Antibody Fv design against a Halomarina HTH bat-type domain-containing protein

The starting design is an antibody Fv that sits across a helix, a loop and a strand of its target, an HTH bat-type domain-containing protein from Halomarina. Structures and binding changes alike come from a model's predictions, and none is measured.

Target: MTVVGKLSVRAEAFDLGRALVAQGVRFELERTVQCDSPLSLWVWTNDTGDYLDRVHERTTVTLDVVDHVDGGVLCTVARDPEASGPSLFDLFADAGMTILAGGGDDERWSFEVRAENRGDVDRFQRTATDHGIDVTVEGVQRLSGPATIQSALTDCQRQTLVAAYEGGYYDTPRRATLADFGEQFDITPRAVSQRLRRGVGNLVEATLIVE

Starting design: VH: DVQLQESGPSLVKPSQTLSLTCSVTGDSISSSRWSWIRKFPGNRLEYMGYVFSSNYAGYNPSLKSRISITRDTSKNQYYLDLNSVTTEDTATYYCANSRGEYWGQGTLVTVSA VL: DIVLTQSPATLSVTPGNSVSLSCRASQSIGFNLHWYQQKSHESPRLLIKYAWLHSSGIPSRFRGRGRGTRFRLSINSVETEDFGMYFCQQVHSLNRTFGGGTKLEIK

The two are predicted to dock like this:
């Protein structure tokens, strides 16, 4: 039974949280549209230059600036080269959980996740504890309601479908091959085909199949 | 205010090791990144590398294994060692904090026989 | 290595006029580019951070823009104190390479 979990963790309990902590700064995850992409997050602060300077001067974390607005920057987070284990976000992925929303401040980070069942949330919490990360499960509730396009596809499926469309795989005559996307995503052409097939099947079920 | 000052020889013979010291005042070097940059005749700047901790430094790949950047927190100094120099290493050498806000005045090092 | 190509190599301008200097990266670096000024017999001076942010104490006549692979530094109403060398530096990778520089000189 599909569930939505609400999780929290103290900023000081995980490596990235400790590196990013600063008074008066708030963080908000951006939903990544790319498979295996670096973590992307908004940093909301009154002085983005000062914040970026402090992180880059005083930690081993690199925040690559991707975009900016008044009062905020969108960054990708380079993996800390001194990290010696999976990140908190690797643990979410390993547990088969999809992050629906996430963010934090200098005290706590909160996450809303989708999982196939309560057991996946419990497994995630145990795995996080094994890595020294104390995660609080604030609540778990059954997900009810119709599936949406956003929930019908994994990030990898959506990214691969978009790349195939934009690259001309679906044109007549075709402008791209499965091998092109295999090279792009560092997977075999067979894995690309399977991902595209699963993605299309999920879209058909979510949008075209009426109960 | 943070101040940086380069010191060391102004003349080095080919095949020897070029050794420079950066003395930092106004801030501790302990948990920050500190860089070496050089400017060649003809106004080309080259990033040489940085040091962050005793066990963590990064170097320009073109300088391969002949460069070493180290620090001594008790003296609040960090160092450049460049081995096996040639006349092509003649340049003005700068120390700087890694974000580029504070620079030393630069020291010209000439490599010649 | 990320290669930064600055153009033009030399730019002659009459004080009071405005100029624009270019820096092109060999790959996308987002906004991760700094601009420096270096006058004769001085150390480099950080002007612009992250393509758009002023360093402390930098006059508003200096403006940076660009993202990805194409960046510009504009100087509105050039003053006599602005003549010298200008360098871009990418801070996307740990090997923080510089461009070849643009010399701004009096016409």
């Amino acid at each position: 039974m599909t569930v939505v979990g609400k999780l929290s963790v103290r900023a000081e309990a995980f490596d990235l949280g400790r590196a990013l902590v600063a008074q008066g700064v708030r963080f908000e995850l951006e939903r990544t549209v790319q498979c295996d992409s670096p973590l992307s997050l908004w940093v909301w602060t009154n002085d983005t230059g000062d914040y970026l300077d402090r992180v880059h001067e005083r930690t081993t974390v690199t925040l690559d600036v991707v975009d900016h607005v008044d009062g905020g920057v969108l960054c990708t987070v380079a993996r800390d080269p001194e990290a010696s284990g999976p990140s908190l976000f690797d643990l979410f992925a390993d547990a088969g959980m999809t992050i629906l929303a996430g963010g934090g401040d200098d005290e706590r980070w909160s996450f809303e996740v989708r999982a196939e069942n309560r057991g996946d949330v419990d497994r995630f919490q145990r795995t996080a504890t094994d890595h020294g990360i104390d995660v609080t499960v604030e609540g778990v509730q059954r997900l009810s309601g119709p599936a949406t396009i956003q929930s019908a596809l994994t990030d990898c499926q959506r990214q691969t479908l978009v790349a195939a469309y934009e690259g001309g795989y679906y044109d007549t005559p075709r402008r791209a091959t499965l091998a092109d996307f295999g090279e792009q995503f560092d997977i075999t052409p067979r894995a690309v085909s399977q991902r595209l097939r699963r993605g299309v099947g999920n879209l058909v079920e979510a949008t075209l199949i009426v109960e | 205010d943070v101040q940086l000052q380069e010191s060391g020889p102004s003349l080095v013979k080919p095949s020897q090791t070029l050794s420079l010291t950066c003395s930092v005042t106004g801030d501790s070097i302990s948990s920050s990144r500190w860089s070496w940059i050089r400017k060649f005749p003809g106004n080309r700047l080259e990033y040489m590398g940085y040091v962050f901790s005793s066990n963590y430094a990064g170097y320009n790949p073109s300088l391969k294994s002949r460069i070493s950047i180290t620090r001594d927190t008790s003296k609040n100094q960090y160092y450049l060692d460049l081995n096996s120099v040639t006349t092509e290493d003649t340049a003005t050498y700068y120390c700087a904090n890694s974000r580029g806000e504070y620079w030393g005045q630069g020291t010209l090092v000439t490599v010649s026989a | 290595d990320i290669v930064l190509t600055q153009s033009p190599a030399t730019l002659s301008v009459t004080p009071g006029n405005s100029v624009s200097l270019s820096c092109r990266a060999s790959q996308s670096i987002g906004f991760n580019l700094h601009w420096y000024q270096q006058k004769s017999h001085e150390s480099p001076r950080l002007l612009i951070k992250y393509a758009w942010l002023h360093s402390s104490g930098i006059p508003s006549r200096f403006r940076g823009r660009g993202r990805g692979t194409r960046f510009r530094l504009s100087i509105n109403s050039v003053e006599t104190e602005d003549f010298g060398m200008y360098f871009c530096q990418q801070v996307h990778s740990l090997n923080r390479t510089f461009g070849g520089g643009t010399k701004l000189e009096i016409k």

Numbering is sequential along each chain. Binder residues are marked HC (heavy chain) or LC (light chain), and unmarked residues are the target's. The HC covers the end of the helix and the following loop, with HC Phe52 against Arg58, Thr59 and Thr60. LC Phe31 lies along the strand from Val65 to His68, while LC Lys49 and LC Arg67 form salt bridges with Asp53 and Asp67. Each variant is built on, and compared with, the best design so far, the incumbent.

Variant 1. Introducing HC Arg33Lys, HC Ala57Thr and LC Gly30His is predicted to raise binding greatly. HC Arg33 hydrogen-bonds to the Thr59 backbone. Lysine keeps that bond and adds backbone bonds to His56 and Glu57, perhaps because its slimmer tip suits the helix end. LC His30 packs on Val66, where glycine only grazed Val65, and HC position 57 makes no steady contact either way. All three are carried forward, their separate shares unknown.

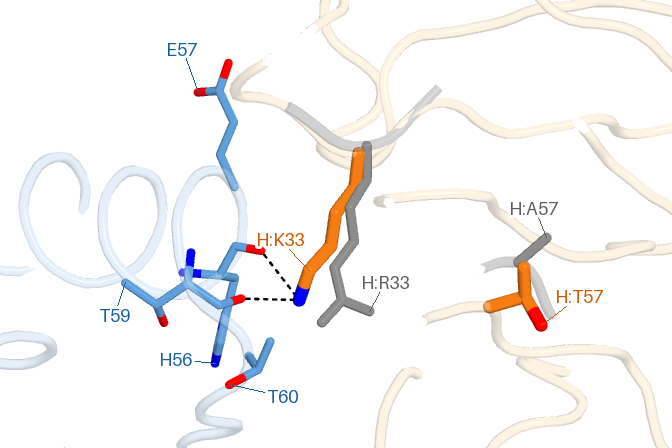
HC Arg33Lys and HC Ala57Thr near His56, Glu57, Thr59 and Thr60, with old side chains gray, new ones orange and target residues blue. In every panel, a dashed line is a polar contact in that particular model; only those that persist from model to model count as bonds in the text.

Variant 2. With HC Ser32Arg and HC Tyr56Arg in place, the binder is predicted to underperform the incumbent. HC Arg32 still touches Glu57 but brings positive charge close to Arg58. HC Arg56 gains a salt bridge with Asp80 and loses tyrosine's bond to the Thr60 backbone. The repulsion and the lost bond may outweigh the new pairing.

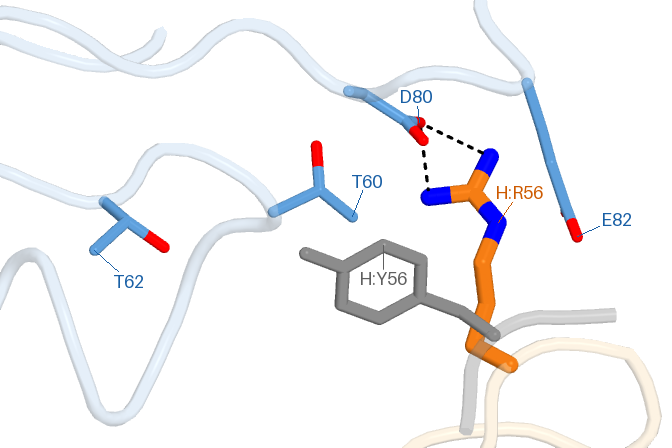
HC Tyr56Arg with Thr60, Thr62, Asp80 and Glu82.

Variant 3. Carrying LC Phe31Ser and LC Tyr50Asn, the modelled binder appears to fall far below the incumbent and has no reliable placement. LC Phe31 covered four strand residues, while LC Tyr50 packed on Leu52, His56 and Val65 and hydrogen-bonded to His56. Small polar side chains probably cannot replace that much surface.

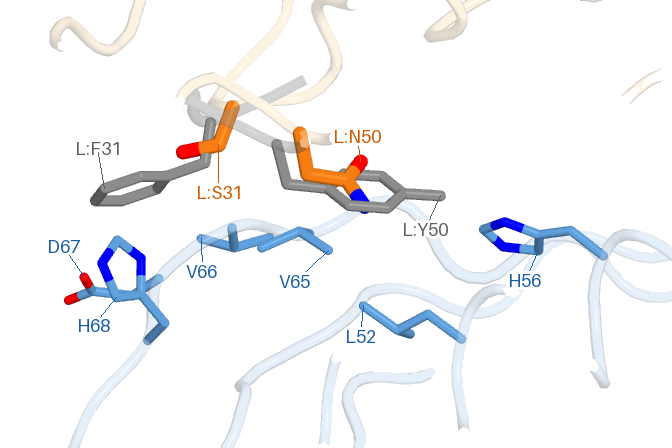
LC Phe31Ser and LC Tyr50Asn with Leu52, His56 and Val65 through His68.

Variant 4. HC Ser32Ile with LC Ser93Gln: predicted binding improves over the incumbent. Isoleucine extends serine's contact with Glu57 to Arg58, plausibly resting on the nonpolar stems of both without adding charge. LC position 93 has no steady contact before or after. Elsewhere, HC Asn97 bonds to Glu57 and LC His30 to Asp64. Both substitutions are kept.

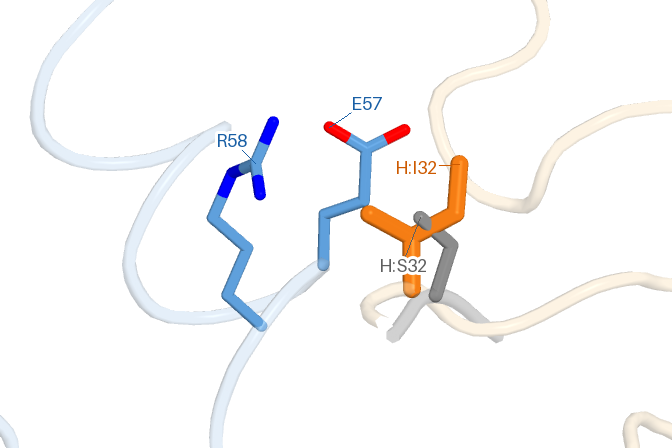
HC Ser32Ile beside Glu57 and Arg58.

Variant 5. The computed change in binding for HC Tyr56Lys with LC Asn32Asp is a large decrease. Lysine pairs with Asp80 but gives up tyrosine's packing and backbone bond at Thr60. LC Asn32 hydrogen-bonded to Asp64, whereas aspartate loses that bond and sets like charges side by side, a likely penalty.

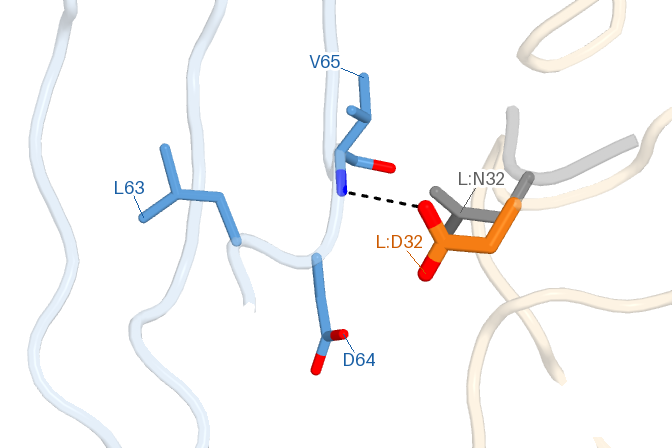
LC Asn32Asp with Leu63, Asp64 and Val65.

Variant 6. HC Phe52Arg with LC Asn32Arg is predicted to be strongly unfavorable, and the model cannot settle on a pose. Arginine might seem a natural partner for Asp64, but it could be too long to preserve LC Asn32's bond to the Val65 backbone. HC Arg52 would also replace a ring with a positive charge beside Arg58.

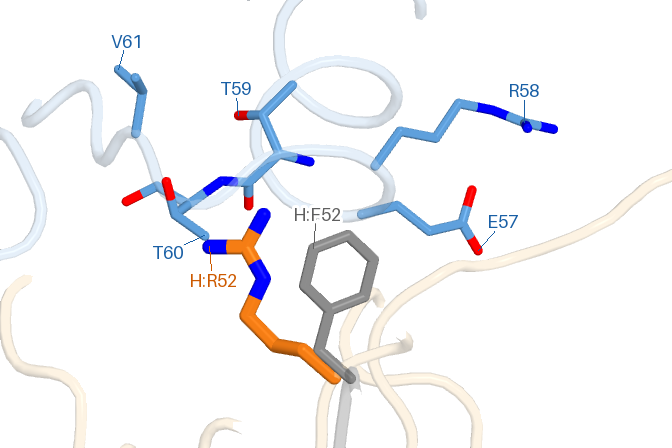
HC Phe52Arg, laid onto the earlier design's pose, with Glu57 through Val61.

Variant 7. Introducing HC Ser31Ala and HC Phe52His is expected to lower binding sharply. Alanine lacks the hydroxyl that bonded to Arg58 and contacts Glu57 instead. Histidine, smaller and more polar than phenylalanine, keeps only Thr60 of the ring's three partners. HC Lys33 and HC Tyr56 also lose contacts, suggesting that the HC's hold loosens.

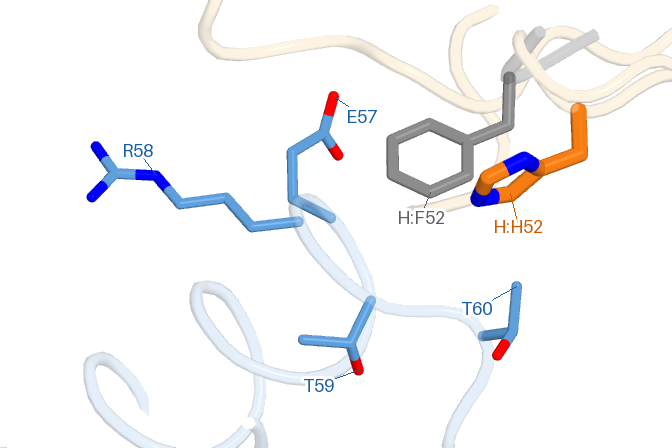
HC Phe52His with Glu57 through Thr60.

Variant 8. With HC Phe52Tyr and LC Phe31Glu in place, the binder is predicted to trail the incumbent by a wide margin. Tyrosine retains the ring's packing and adds a bond to the Arg58 backbone. Glutamate keeps the strand contacts and bonds to His68, but places negative charge near Asp67. That repulsion is the more visible liability, though neither substitution is tested alone.

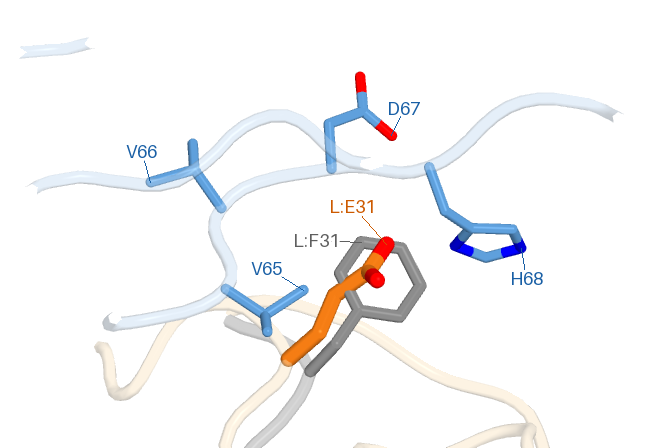
LC Phe31Glu with Val65 through His68.

Variant 9. Given HC Ile32Val and LC His30Ile, the modelled binder appears far weaker than the incumbent, with no dependable pose. Valine shortens the side chain that lay on Glu57 and Arg58, and isoleucine cannot make LC His30's bond to Asp64. These modest changes do not readily explain so large a drop.

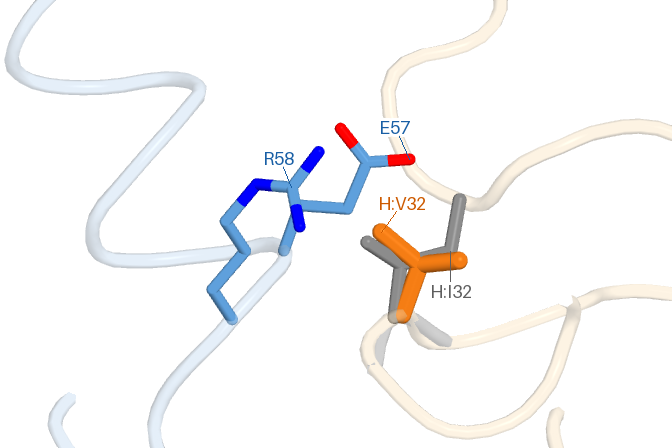
HC Ile32Val beside Glu57 and Arg58.

Variant 10. HC Phe52Lys with LC Phe31Lys: predicted binding deteriorates markedly. HC Lys52 loses Arg58, and neighboring HC Lys33 loses all three backbone bonds. LC Lys31 keeps its main-chain bond to Val65 but stops packing on Val65 and Val66, and forms no salt bridge with Asp67. Flexible charged chains seem poor stand-ins for these rings.

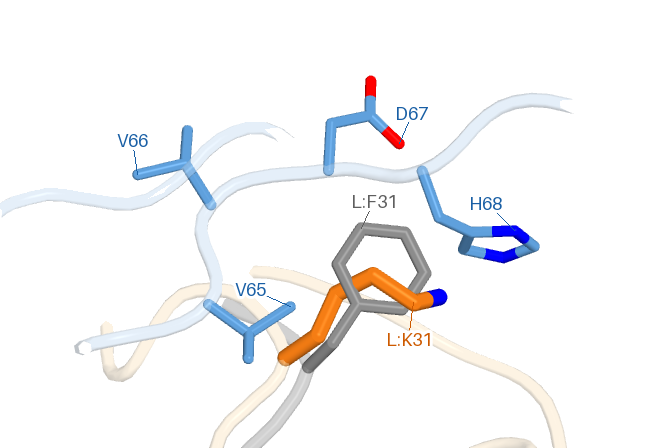
LC Phe31Lys with Val65 through His68.

Variant 11. For HC Asn97Pro with LC Leu53Phe, the computed effect on binding is a steep decrease. Proline removes asparagine's hydrogen bond to Glu57. Phenylalanine packs on Thr48, Gly49, His68 and Val73, where leucine only brushed the first two, but LC Trp52 loses Thr48 and Val65 and LC His30 loses Asp64. The added bulk may displace useful neighbors, or proline may distort CDR-H3.

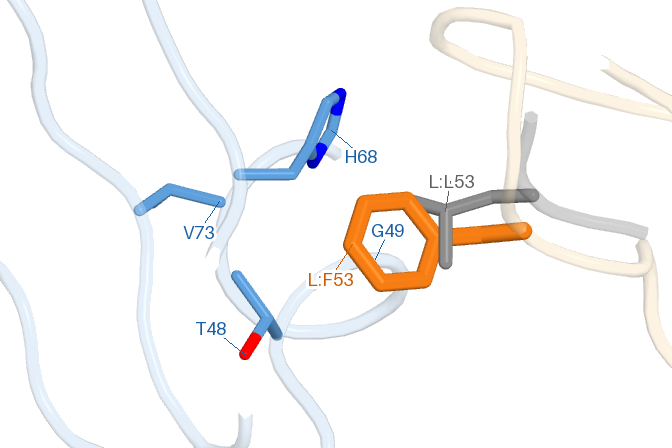
LC Leu53Phe with Thr48, Gly49, His68 and Val73.

Variant 12. HC Ser31Arg with HC Lys33Leu is modelled as highly unfavorable and yields no trustworthy placement. Arginine would put like charge beside Arg58, serine's hydrogen-bond partner. Leucine lacks the amino group with which lysine can engage backbone carbonyls at His56 and Thr59, so a polar anchor is probably lost.

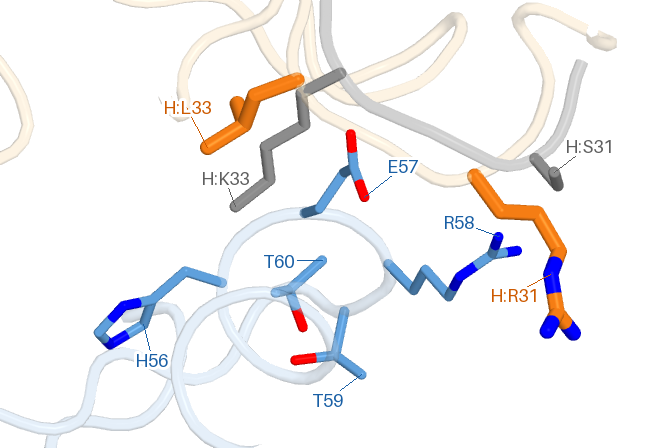
HC Lys33Leu and HC Ser31Arg, laid onto the earlier design's pose, with His56 through Thr60.

Variant 13. Introducing HC Phe52Trp and HC Tyr56Glu is predicted to lower binding substantially. Tryptophan touches the same three residues as phenylalanine. Glutamate still meets Thr60 but loses the backbone bond and brings negative charge near Asp80. This points toward HC position 56, without clearing the larger ring.

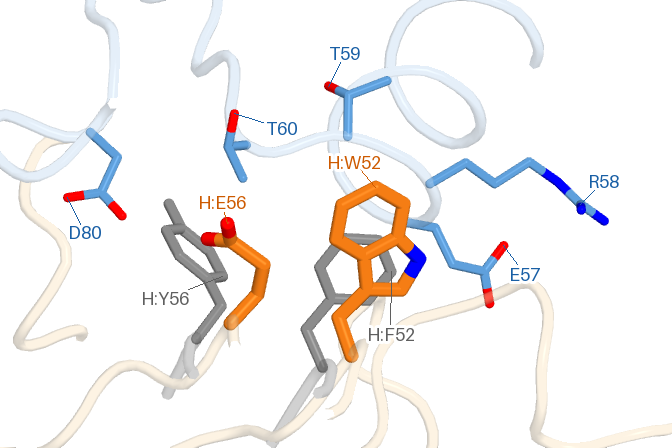
HC Phe52Trp and HC Tyr56Glu with Glu57 through Thr60 and Asp80.

Variant 14. With HC Ile29Val, HC Phe52Leu and LC His92Phe in place, the binder is expected to fall well short of the incumbent. HC position 29 makes no steady contact either way. Leucine only skims Thr60, and HC Ser31, HC Lys33 and HC Tyr56 each lose a contact, suggesting that hydrophobicity alone cannot replace the ring. LC Phe92 packs on Asp64 without histidine's hydrogen bond.

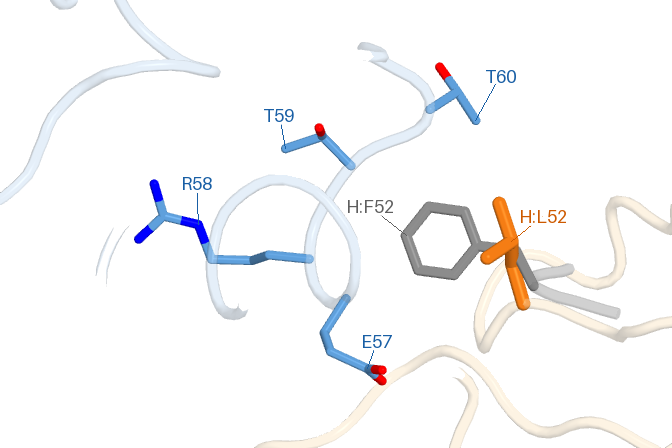
HC Phe52Leu with Glu57 through Thr60.

Variant 15. Carrying LC His92Phe and LC Leu94Gly, the modelled binder appears to outbind the incumbent. LC Phe92 again keeps only the packing on Asp64. Glycine lightly touches Thr62 and Asp64, where leucine made no steady contact, and may let CDR-L3 settle closer. The LC Gln93 backbone now bonds to Asp64, while LC His30 and LC Asn32 lose their bonds to it, so the contacts only partly explain the gain. Both substitutions are kept.

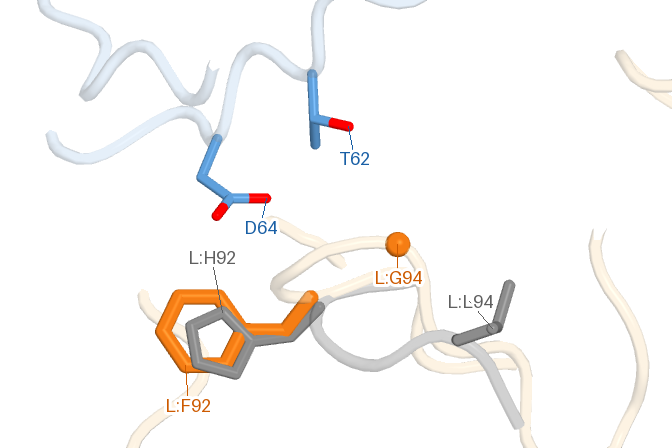
LC His92Phe and LC Leu94Gly with Thr62 and Asp64.

Variant 15 is the best design overall, with a confidently modelled interface and far better predicted binding than the start. It carries HC Ser32Ile, HC Arg33Lys, HC Ala57Thr, LC Gly30His, LC His92Phe, LC Ser93Gln and LC Leu94Gly.

Final design: VH: DVQLQESGPSLVKPSQTLSLTCSVTGDSISSIKWSWIRKFPGNRLEYMGYVFSSNYTGYNPSLKSRISITRDTSKNQYYLDLNSVTTEDTATYYCANSRGEYWGQGTLVTVSA VL: DIVLTQSPATLSVTPGNSVSLSCRASQSIHFNLHWYQQKSHESPRLLIKYAWLHSSGIPSRFRGRGRGTRFRLSINSVETEDFGMYFCQQVFQGNRTFGGGTKLEIK

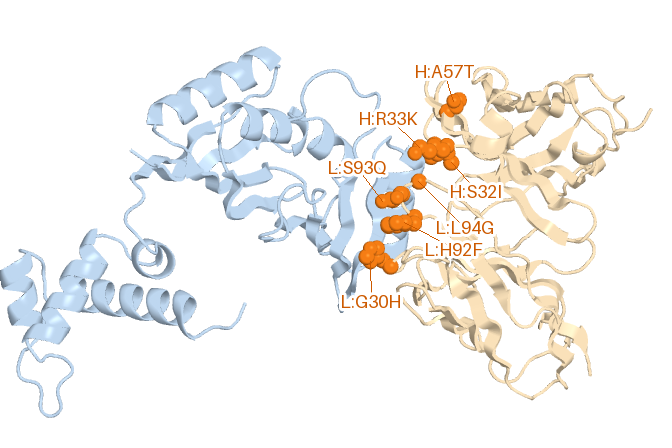
The final complex, target pale blue and binder pale orange, with side chains that differ from the start as orange spheres.

Because substitutions always come in groups, preferences at single positions are inferences. At the helix end and loop, the predictions favor HC Lys33 bonding to exposed backbone, a small hydroxyl at HC Ser31, a branched nonpolar HC Ile32, and aromatic HC Phe52 and HC Tyr56. Along the strand they favor the ring of LC Phe31, a neutral amide at LC Asn32, and LC Phe92 together with LC Gly94. LC Tyr50 and LC Trp52 span helix and strand, while HC Arg99, LC Lys49 and LC Arg67 pair positive charges with Asp53, Glu57 and Asp67.

The predictions disfavor positive charge beside Arg58 and negative charge beside Asp64, Asp67 or Asp80. They also weigh against trading an interface ring for a small or charged side chain, even one that gains a salt bridge.